Biochemist: The target is the transcriptional regulator MlrA-like C-terminal domain-containing protein from Enterobacteriaceae.

Target sequence: MNTFSTEAICAITGSHPACIERWSKAGLISLHDSQTGWKIEQIGDIHRVVDMAASGASLTEIRVWQLEGKRTWTAGWPAHRGELLWQLEYGSDRALARLMRKIDHEYCGDDYINHVLRPLNKWLRQEDTLAGSVRRLARFHEAVLHRAQCVMRDAYRNNRVPLFLEAVSIADETDVWLEAIRLTRQGFGVELSLRVSDKPAVSTQRYQHHLLWCGRGISSNKHSQFIEKLNAGQPIRLCGPDTRVTLS

Starting binder: MMSKKEYILFLKDRIYDKIIKAVKEAGLSSEDALKVLKYFRQLRETDDPKEMKRIKEEAYEKLEELIEENRS

Predicted structure:
């Protein structure tokens, strides 16, 4: 068991002994025992306190983070998002793919898509001020694409209920692949068309459901085709983030 | 989701934990452990994830060096 003097702790952290004492009395780090010294686990705690204090956090704010903020990233949906972010930053493509598959198998239904992958995709697209933002987003897209192809292939082999997902406009291609995964997890065998055209897309197989994915609206021409098919009793619906009819 | 500052703290927190765990598992003396743990100060002083990775790798290289010295 490693123990360290307060002098050694101060040298490592760059902290003054008075700060260490103040934080200890405030309960932010464990009480120092002069006979046993500081334990190695406490060095990490001290560095976290130093980091937050240097950024201007009050003792109260640091305590709240210790109780609530850190716990958020160690359990539940935030923990899964944190693990994926770590692999996006530092891990290999193989490690990222393995993690994505592991979490996918831990959950039923679409909760994983709705609470982990879509929020993470949104954050990655919106956060463009950090170094490496383009790389992280591209790696996430490729991992999602790979996962989608795997689960859709497995669903095809298992004779799931056939569904044709046709993109009529795309704002974010990753979002379409996430929808394909979500539908597959709900029991459908998804055939996806990403080819945006005014002409009707052709499915390679019969289907019981037809979804028109509207990423940034639907053209008047495609909307008219939709209405004709709907009136003819076909199992067709609009979906996606923006189903408004657009000019073009 | 997390702010830029929260993301940086998240990365540092995990690196601290990984290095501490590795030092404990190596069974180093307190003196040798300090030689690895001194990298934490450098880690605190950067907000660049690429630089954090470089510092983490240097700390692990130092750890491996100390493990080899203890085997002989």
């Amino acid at each position: 068991m490693n123990t360290f003097s307060t002098e050694a702790i101060c040298a490592i952290t760059g902290s003054h002994p008075a700060c260490i004492e103040r934080w200890s009395k405030a309960g932010l780090i464990s009480l120092h025992d002069s006979q046993t010294g500081w334990k190695i686990e406490q060095i990490g705690d001290i560095h976290r306190v130093v980091d937050m204090a240097a950024s201007g956090a009050s003792l109260t704010e640091i305590r709240v983070w210790q109780l609530e903020g850190k716990r958020t990233w160690t359990a539940g949906w935030p923990a899964h998002r944190g693990e994926l972010l770590w692999q996006l930053e530092y891990g290999s493509d193989r490690a990222l793919a393995r993690l994505m598959r592991k979490i996918d198998h831990e959950y039923c239904g679409d909760d994983y898509i709705n609470h982990v992958l879509r929020p993470l995709n949104k954050w990655l697209r919106q956060e463009d001020t950090l170094a490496g933002s383009v790389r992280r987003l591209a790696r996430f897209h490729e991992a999602v694409l790979h996962r989608a192809q795997c689960v859709m292939r497995d669903a095809y082999r298992n004779n799931r209920v056939p569904l044709f997902l046709e993109a009529v406009s795309i704002a974010d291609e990753t979002d379409v692949w996430l929808e394909a995964i979500r539908l597959t997890r709900q029991g459908f065998g998804v055939e996806l068309s990403l080819r945006v055209s005014d002409k009707p897309a052709v499915s390679t197989q019969r289907y019981q459901h037809h979804l028109l994915w509207c990423g940034r609206g639907i053209s008047s021409n495609k909307h008219s085709q939709f209405i004709e098919k709907l009136n003819a009793g076909q199992p067709i619906r609009l979906c996606g983030p923006d189903t408004r009819v657009t000019l073009s | 989701m997390m702010s830029k500052k929260e993301y940086i703290l998240f990365l540092k927190d995990r690196i601290y934990d990984k290095i501490i765990k590795a030092v404990k598992e190596a069974g180093l003396s307190s003196e040798d452990a300090l030689k690895v743990l001194k990298y934490f100060r450098q880690l605190r002083e950067t907000d660049d994830p690429k630089e954090m990775k470089r510092i983490k790798e240097e700390a692990y290289e130092k750890l491996e060096e100390l493990i080899e010295e203890n085997r002989s």

Structural biologist: All the structures and binding effects here come from prediction, not laboratory measurement.

Biochemist: Binder Arg44, in helix 2, hydrogen-bonds to the target's Thr13 backbone and rests against Val50 and Asp51. Does the R44S mutant retain less predicted affinity?

Structural biologist: No, it holds more, and becomes the parent sequence. Ser44 hydrogen-bonds to target His47 and Asp51, suggesting that a short polar group fits here better.

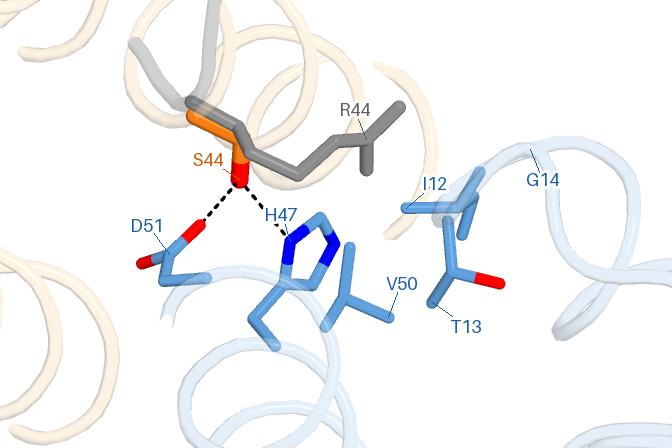
R44S near target Thr13, His47, Val50 and Asp51, with the old side chain gray, the new one orange and target residues blue. Only one of the repeated predictions is pictured each time, with dashes for its possible hydrogen bonds; the discussion ignores those that don't recur across predictions.

Biochemist: Binder Phe40 packs against target Ile43 and His47. True or false: F40A would cost some binding.

Structural biologist: True, predicted binding falls. Alanine reaches only His47, probably leaving a gap where the ring covered hydrophobic Ile43.

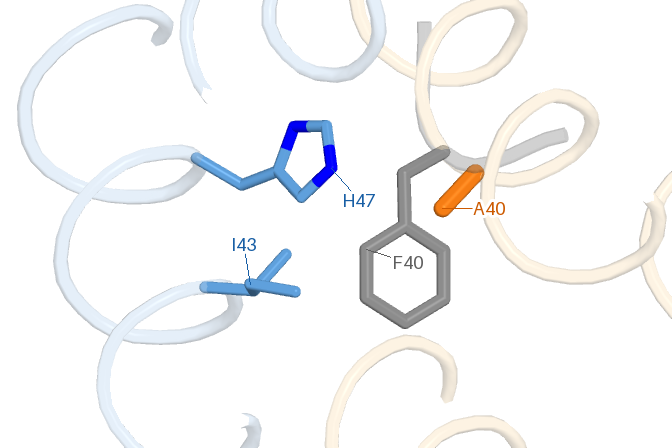
F40A beside target Ile43 and His47.

Biochemist: In helix 1, binder Leu11 lies against target Trp86, Glu89 and Tyr90. How does L11R change binding?

Structural biologist: It erodes predicted binding severely. Arginine finds no stable contact, and the binder's N-terminal end loses contacts too. This largely aromatic patch seems to need a nonpolar partner, despite Glu89.

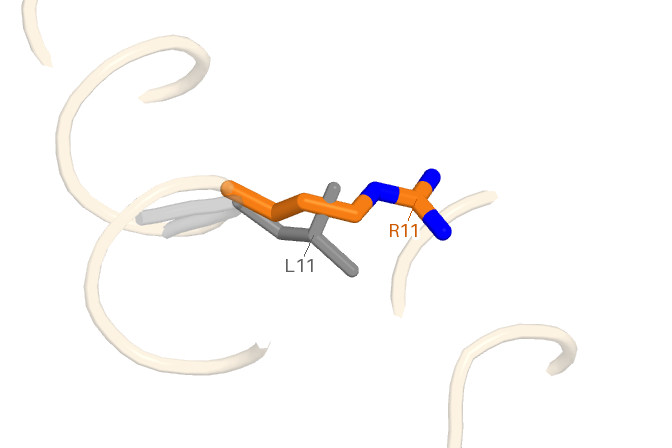
L11R, with the old binder overlaid on the new pose and no target residue close enough to draw.

Biochemist: Binder Glu45 and Tyr60 have no steady target contacts. With E45Q/Y60F as the only difference, would binding remain the same?

Structural biologist: Yes, about the same in the model. Neither replacement engages the target, and the parent sequence stays.

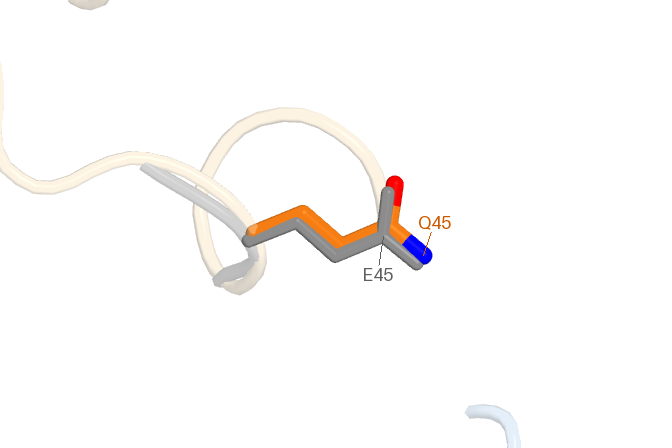
E45Q, with no target residue close enough to draw.

Biochemist: Binder Leu37, in helix 2, touches target Ile40. Does L37A retain less affinity than the parent sequence?

Structural biologist: No, predicted affinity is about level, so the edit isn't kept. Alanine only grazes target Ile12 and Ile43, but binder Lys38 now meets Ile12, perhaps compensating.

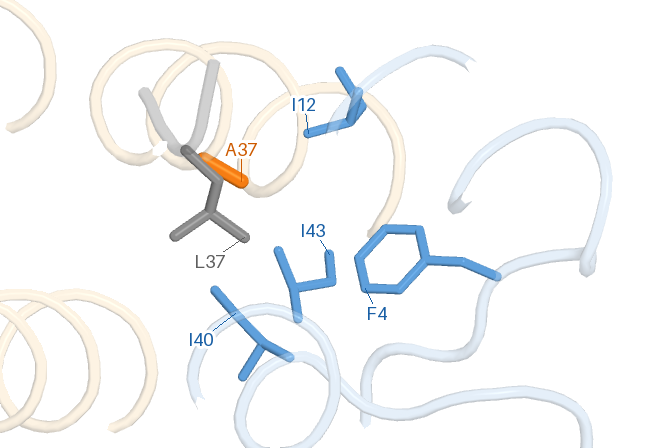
L37A among target Phe4, Ile12, Ile40 and Ile43.

Biochemist: Binder Val23 also touches target Ile40. True or false: V23Y would cost binding.

Structural biologist: False; predicted binding is roughly retained, and the parent sequence stands. Tyrosine still meets Ile40, so there is apparently room for a ring but little reward.

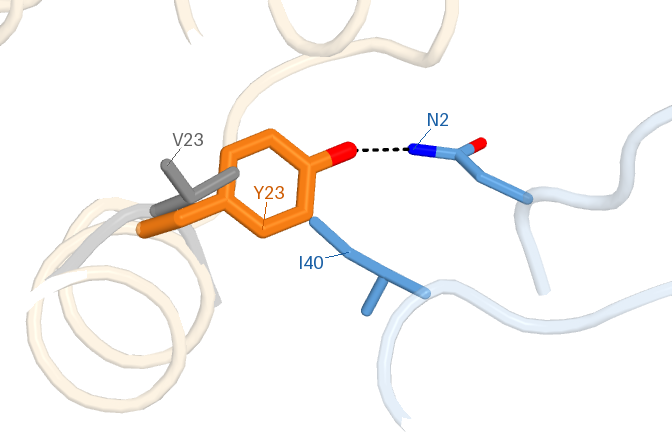
V23Y near target Asn2 and Ile40.

Biochemist: Neither binder Glu45 nor Asp47, in the loop after helix 2, steadily contacts the target. What does E45Q/D47N do to binding?

Structural biologist: It boosts predicted binding, giving a new parent sequence. Neither amide engages the target, so direct contacts don't explain it. Shedding negative charge may help, but neither edit is tested alone.

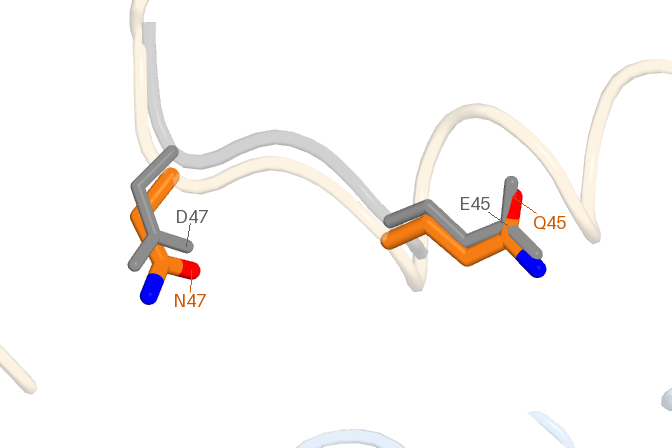
E45Q/D47N, with no target residue close enough to draw.

Biochemist: Binder Phe10 packs against target Trp73 and Gly82, while binder Asp13 forms salt bridges with target Arg48 and Lys70. Would binding remain the same with F10L/D13E?

Structural biologist: No, it is expected to decrease. Glu13 keeps the salt bridges but loses a backbone hydrogen bond to Arg48, and Leu10 trades Gly82 for target Trp65. Either the lost ring or the longer acid could be responsible.

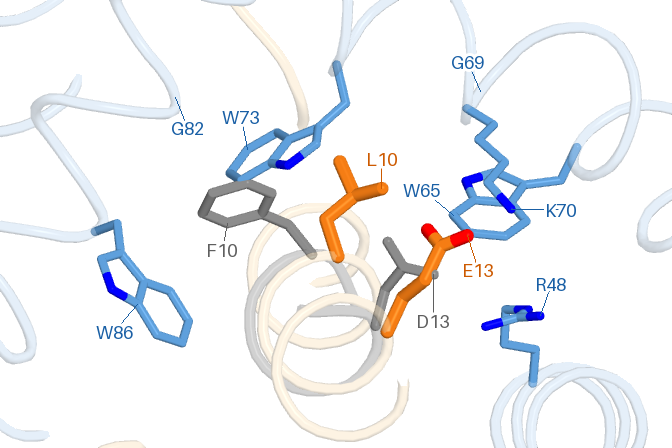
F10L/D13E near target Arg48, Trp65, Lys70, Trp73 and Gly82.

Biochemist: Binder Tyr60, in helix 3, has no lasting target contact. Does Y60F alone retain less affinity?

Structural biologist: No, about the same is predicted, and the parent sequence is unchanged. Phenylalanine also stays clear of the target, so the hydroxyl looks dispensable.

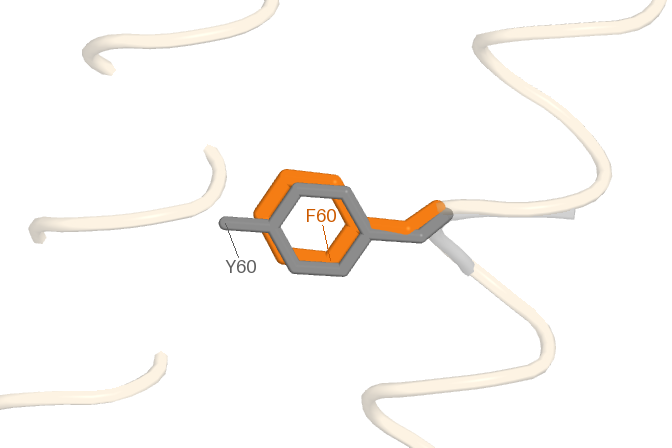
Y60F, with no target residue close enough to draw.

Biochemist: Binder Ser44 hydrogen-bonds to target His47 and Asp51. True or false: S44M would cost binding.

Structural biologist: True, the model loses binding. Methionine packs against both residues and Val50, but without those hydrogen bonds. Since serine also beats arginine, this spot probably prefers something small and polar.

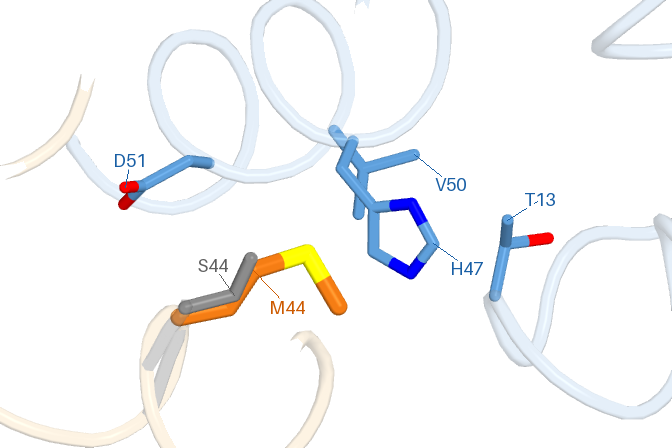
S44M near target Thr13, His47, Val50 and Asp51.

Biochemist: Binder Tyr7 nestles against target Leu85, Trp123 and Leu130 and hydrogen-bonds to Glu89. Briefly, how does Y7K affect binding?

Structural biologist: Predicted binding drops sharply. Lysine holds no steady contact, and binder Phe10 and Leu11 lose contacts too. A flexible, charged chain presumably cannot replace a ring that covers hydrophobic surface while placing a hydroxyl by Glu89.

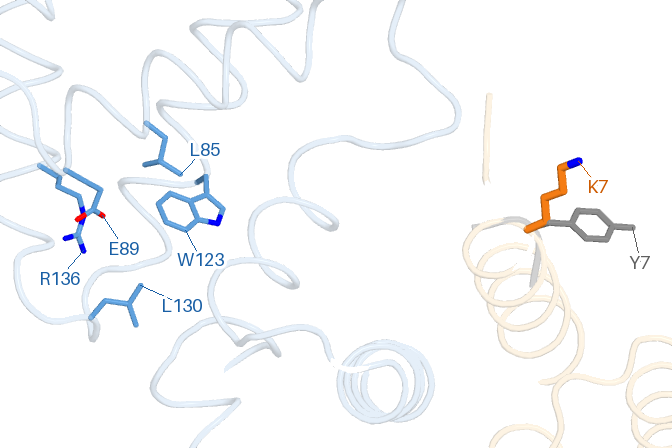
Y7K near target Leu85, Glu89, Trp123, Leu130 and Arg136.

Biochemist: Binder Lys4 brushes target Glu127 and Thr129; binder Arg41 hydrogen-bonds to the target's Ala11 backbone and touches Gly14. Would K4R/R41K leave binding the same?

Structural biologist: No, computed binding decreases. Arg4 reaches target Leu130, while Lys41 keeps Gly14 but loses the hydrogen bond. That loss may matter, though the edits aren't separated.

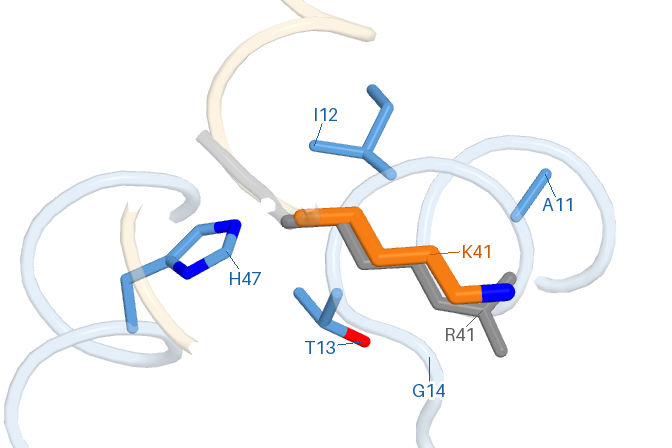
R41K near target Ala11, Ile12, Thr13 and Gly14.

Biochemist: Binder Lys56, in helix 3, only skims target Trp86. Does K56L retain less affinity?

Structural biologist: No, it is predicted to hold more, and this mutant becomes the parent sequence. Leucine packs onto Trp86, likely suiting the indole face better than a charged chain does. Binder Met2 and Lys4 also gain contacts with target Trp123.

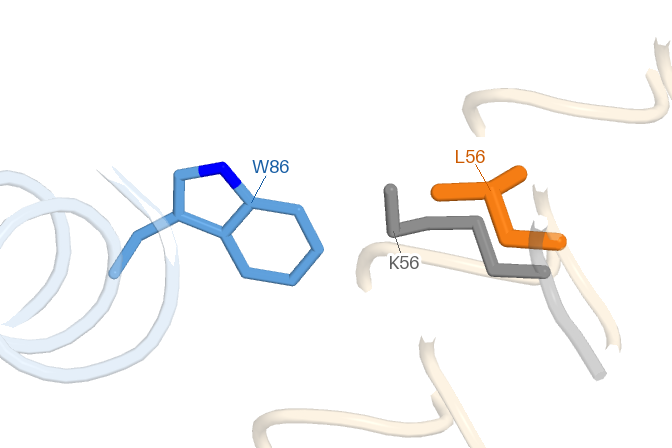
K56L beside target Trp86.

Biochemist: Binder Pro49, in helix 3, rests on target Glu89, and its backbone hydrogen-bonds to Tyr90. True or false: P49E would cost binding.

Structural biologist: True, predicted binding weakens. Those contacts survive, but the new carboxylate sits near Glu89, so repulsion is a likely cause.

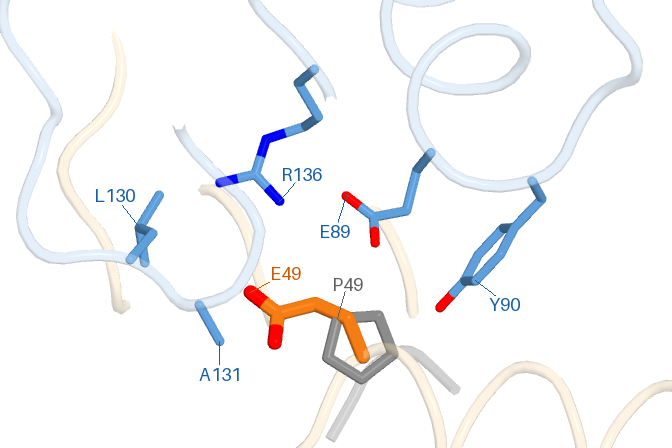
P49E near target Glu89, Tyr90 and Arg136.

Biochemist: Binder Lys4 now hydrogen-bonds to the target's Trp123 backbone, forms a salt bridge with Asp128 and touches Leu130. Binder Leu9 meets target Asp51 and Met52. How does K4H/L9Y change binding?

Structural biologist: It erodes computed binding. His4 keeps only Leu130, and Tyr9 exchanges Asp51 for target Trp65. Losing lysine's polar bonds could explain it, but so could tyrosine's bulk.

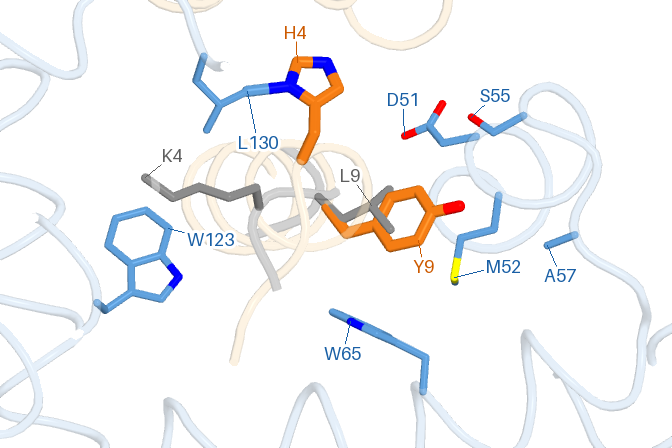
K4H/L9Y near target Asp51, Met52, Trp65, Trp123 and Leu130.

Biochemist: Binder Glu6, in helix 1, has only glancing contact with target Trp65 and Trp73. Would binding remain the same with E6P?

Structural biologist: No, it is predicted to fall steeply. Proline makes no stable contact, and binder Met1 and Met2 lose contacts with target Arg81, Trp73 and Trp123. Lacking a backbone NH, proline may distort the helix that positions them.

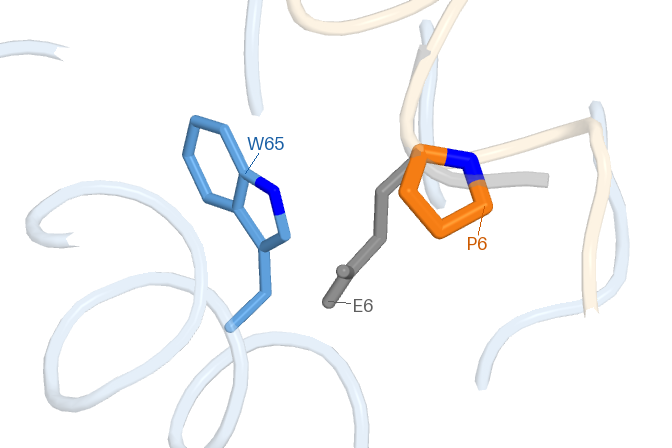
E6P near target Trp65.

Biochemist: Which design comes out best overall?

Structural biologist: The one carrying R44S/E45Q/D47N/K56L, predicted to bind far better than the starting binder, with a confidently modelled interface.

Final sequence: MMSKKEYILFLKDRIYDKIIKAVKEAGLSSEDALKVLKYFRQLSQTNDPKEMKRILEEAYEKLEELIEENRS

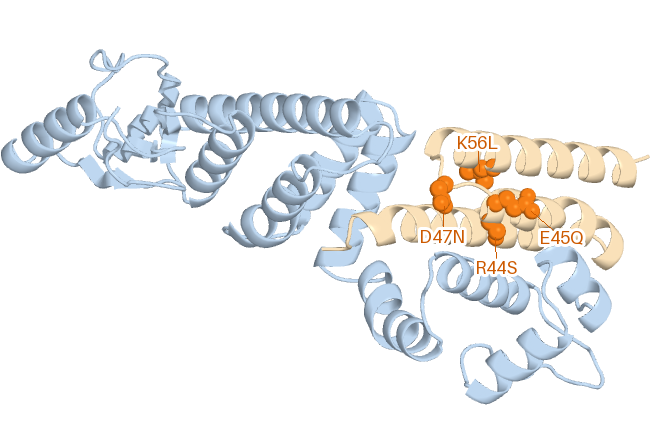
The final complex, with the target pale blue, the binder pale orange and side chains that differ from the start as orange spheres.

Biochemist: So what does this target want from a binder?

Structural biologist: The predictions favor nonpolar cover for its hydrophobic surfaces: binder Tyr7 against target Leu85, Trp123 and Leu130, binder Leu11 and Leu56 against target Trp86, and binder Phe40 against target Ile43 and His47. At binder position 44 they favor a small hydrogen-bonding side chain facing target His47 and Asp51.

On paired edits alone, they also favor neutral amides at binder positions 45 and 47, and keeping Lys4, Leu9, Phe10, Asp13 and Arg41. Binder positions 23, 37 and 60 tolerate the substitutions tried. The things to avoid are positive charge at 7 or 11, a long side chain at 44, shrinking 40 to alanine, an acid at 49 beside target Glu89, and proline at 6 in the first helix.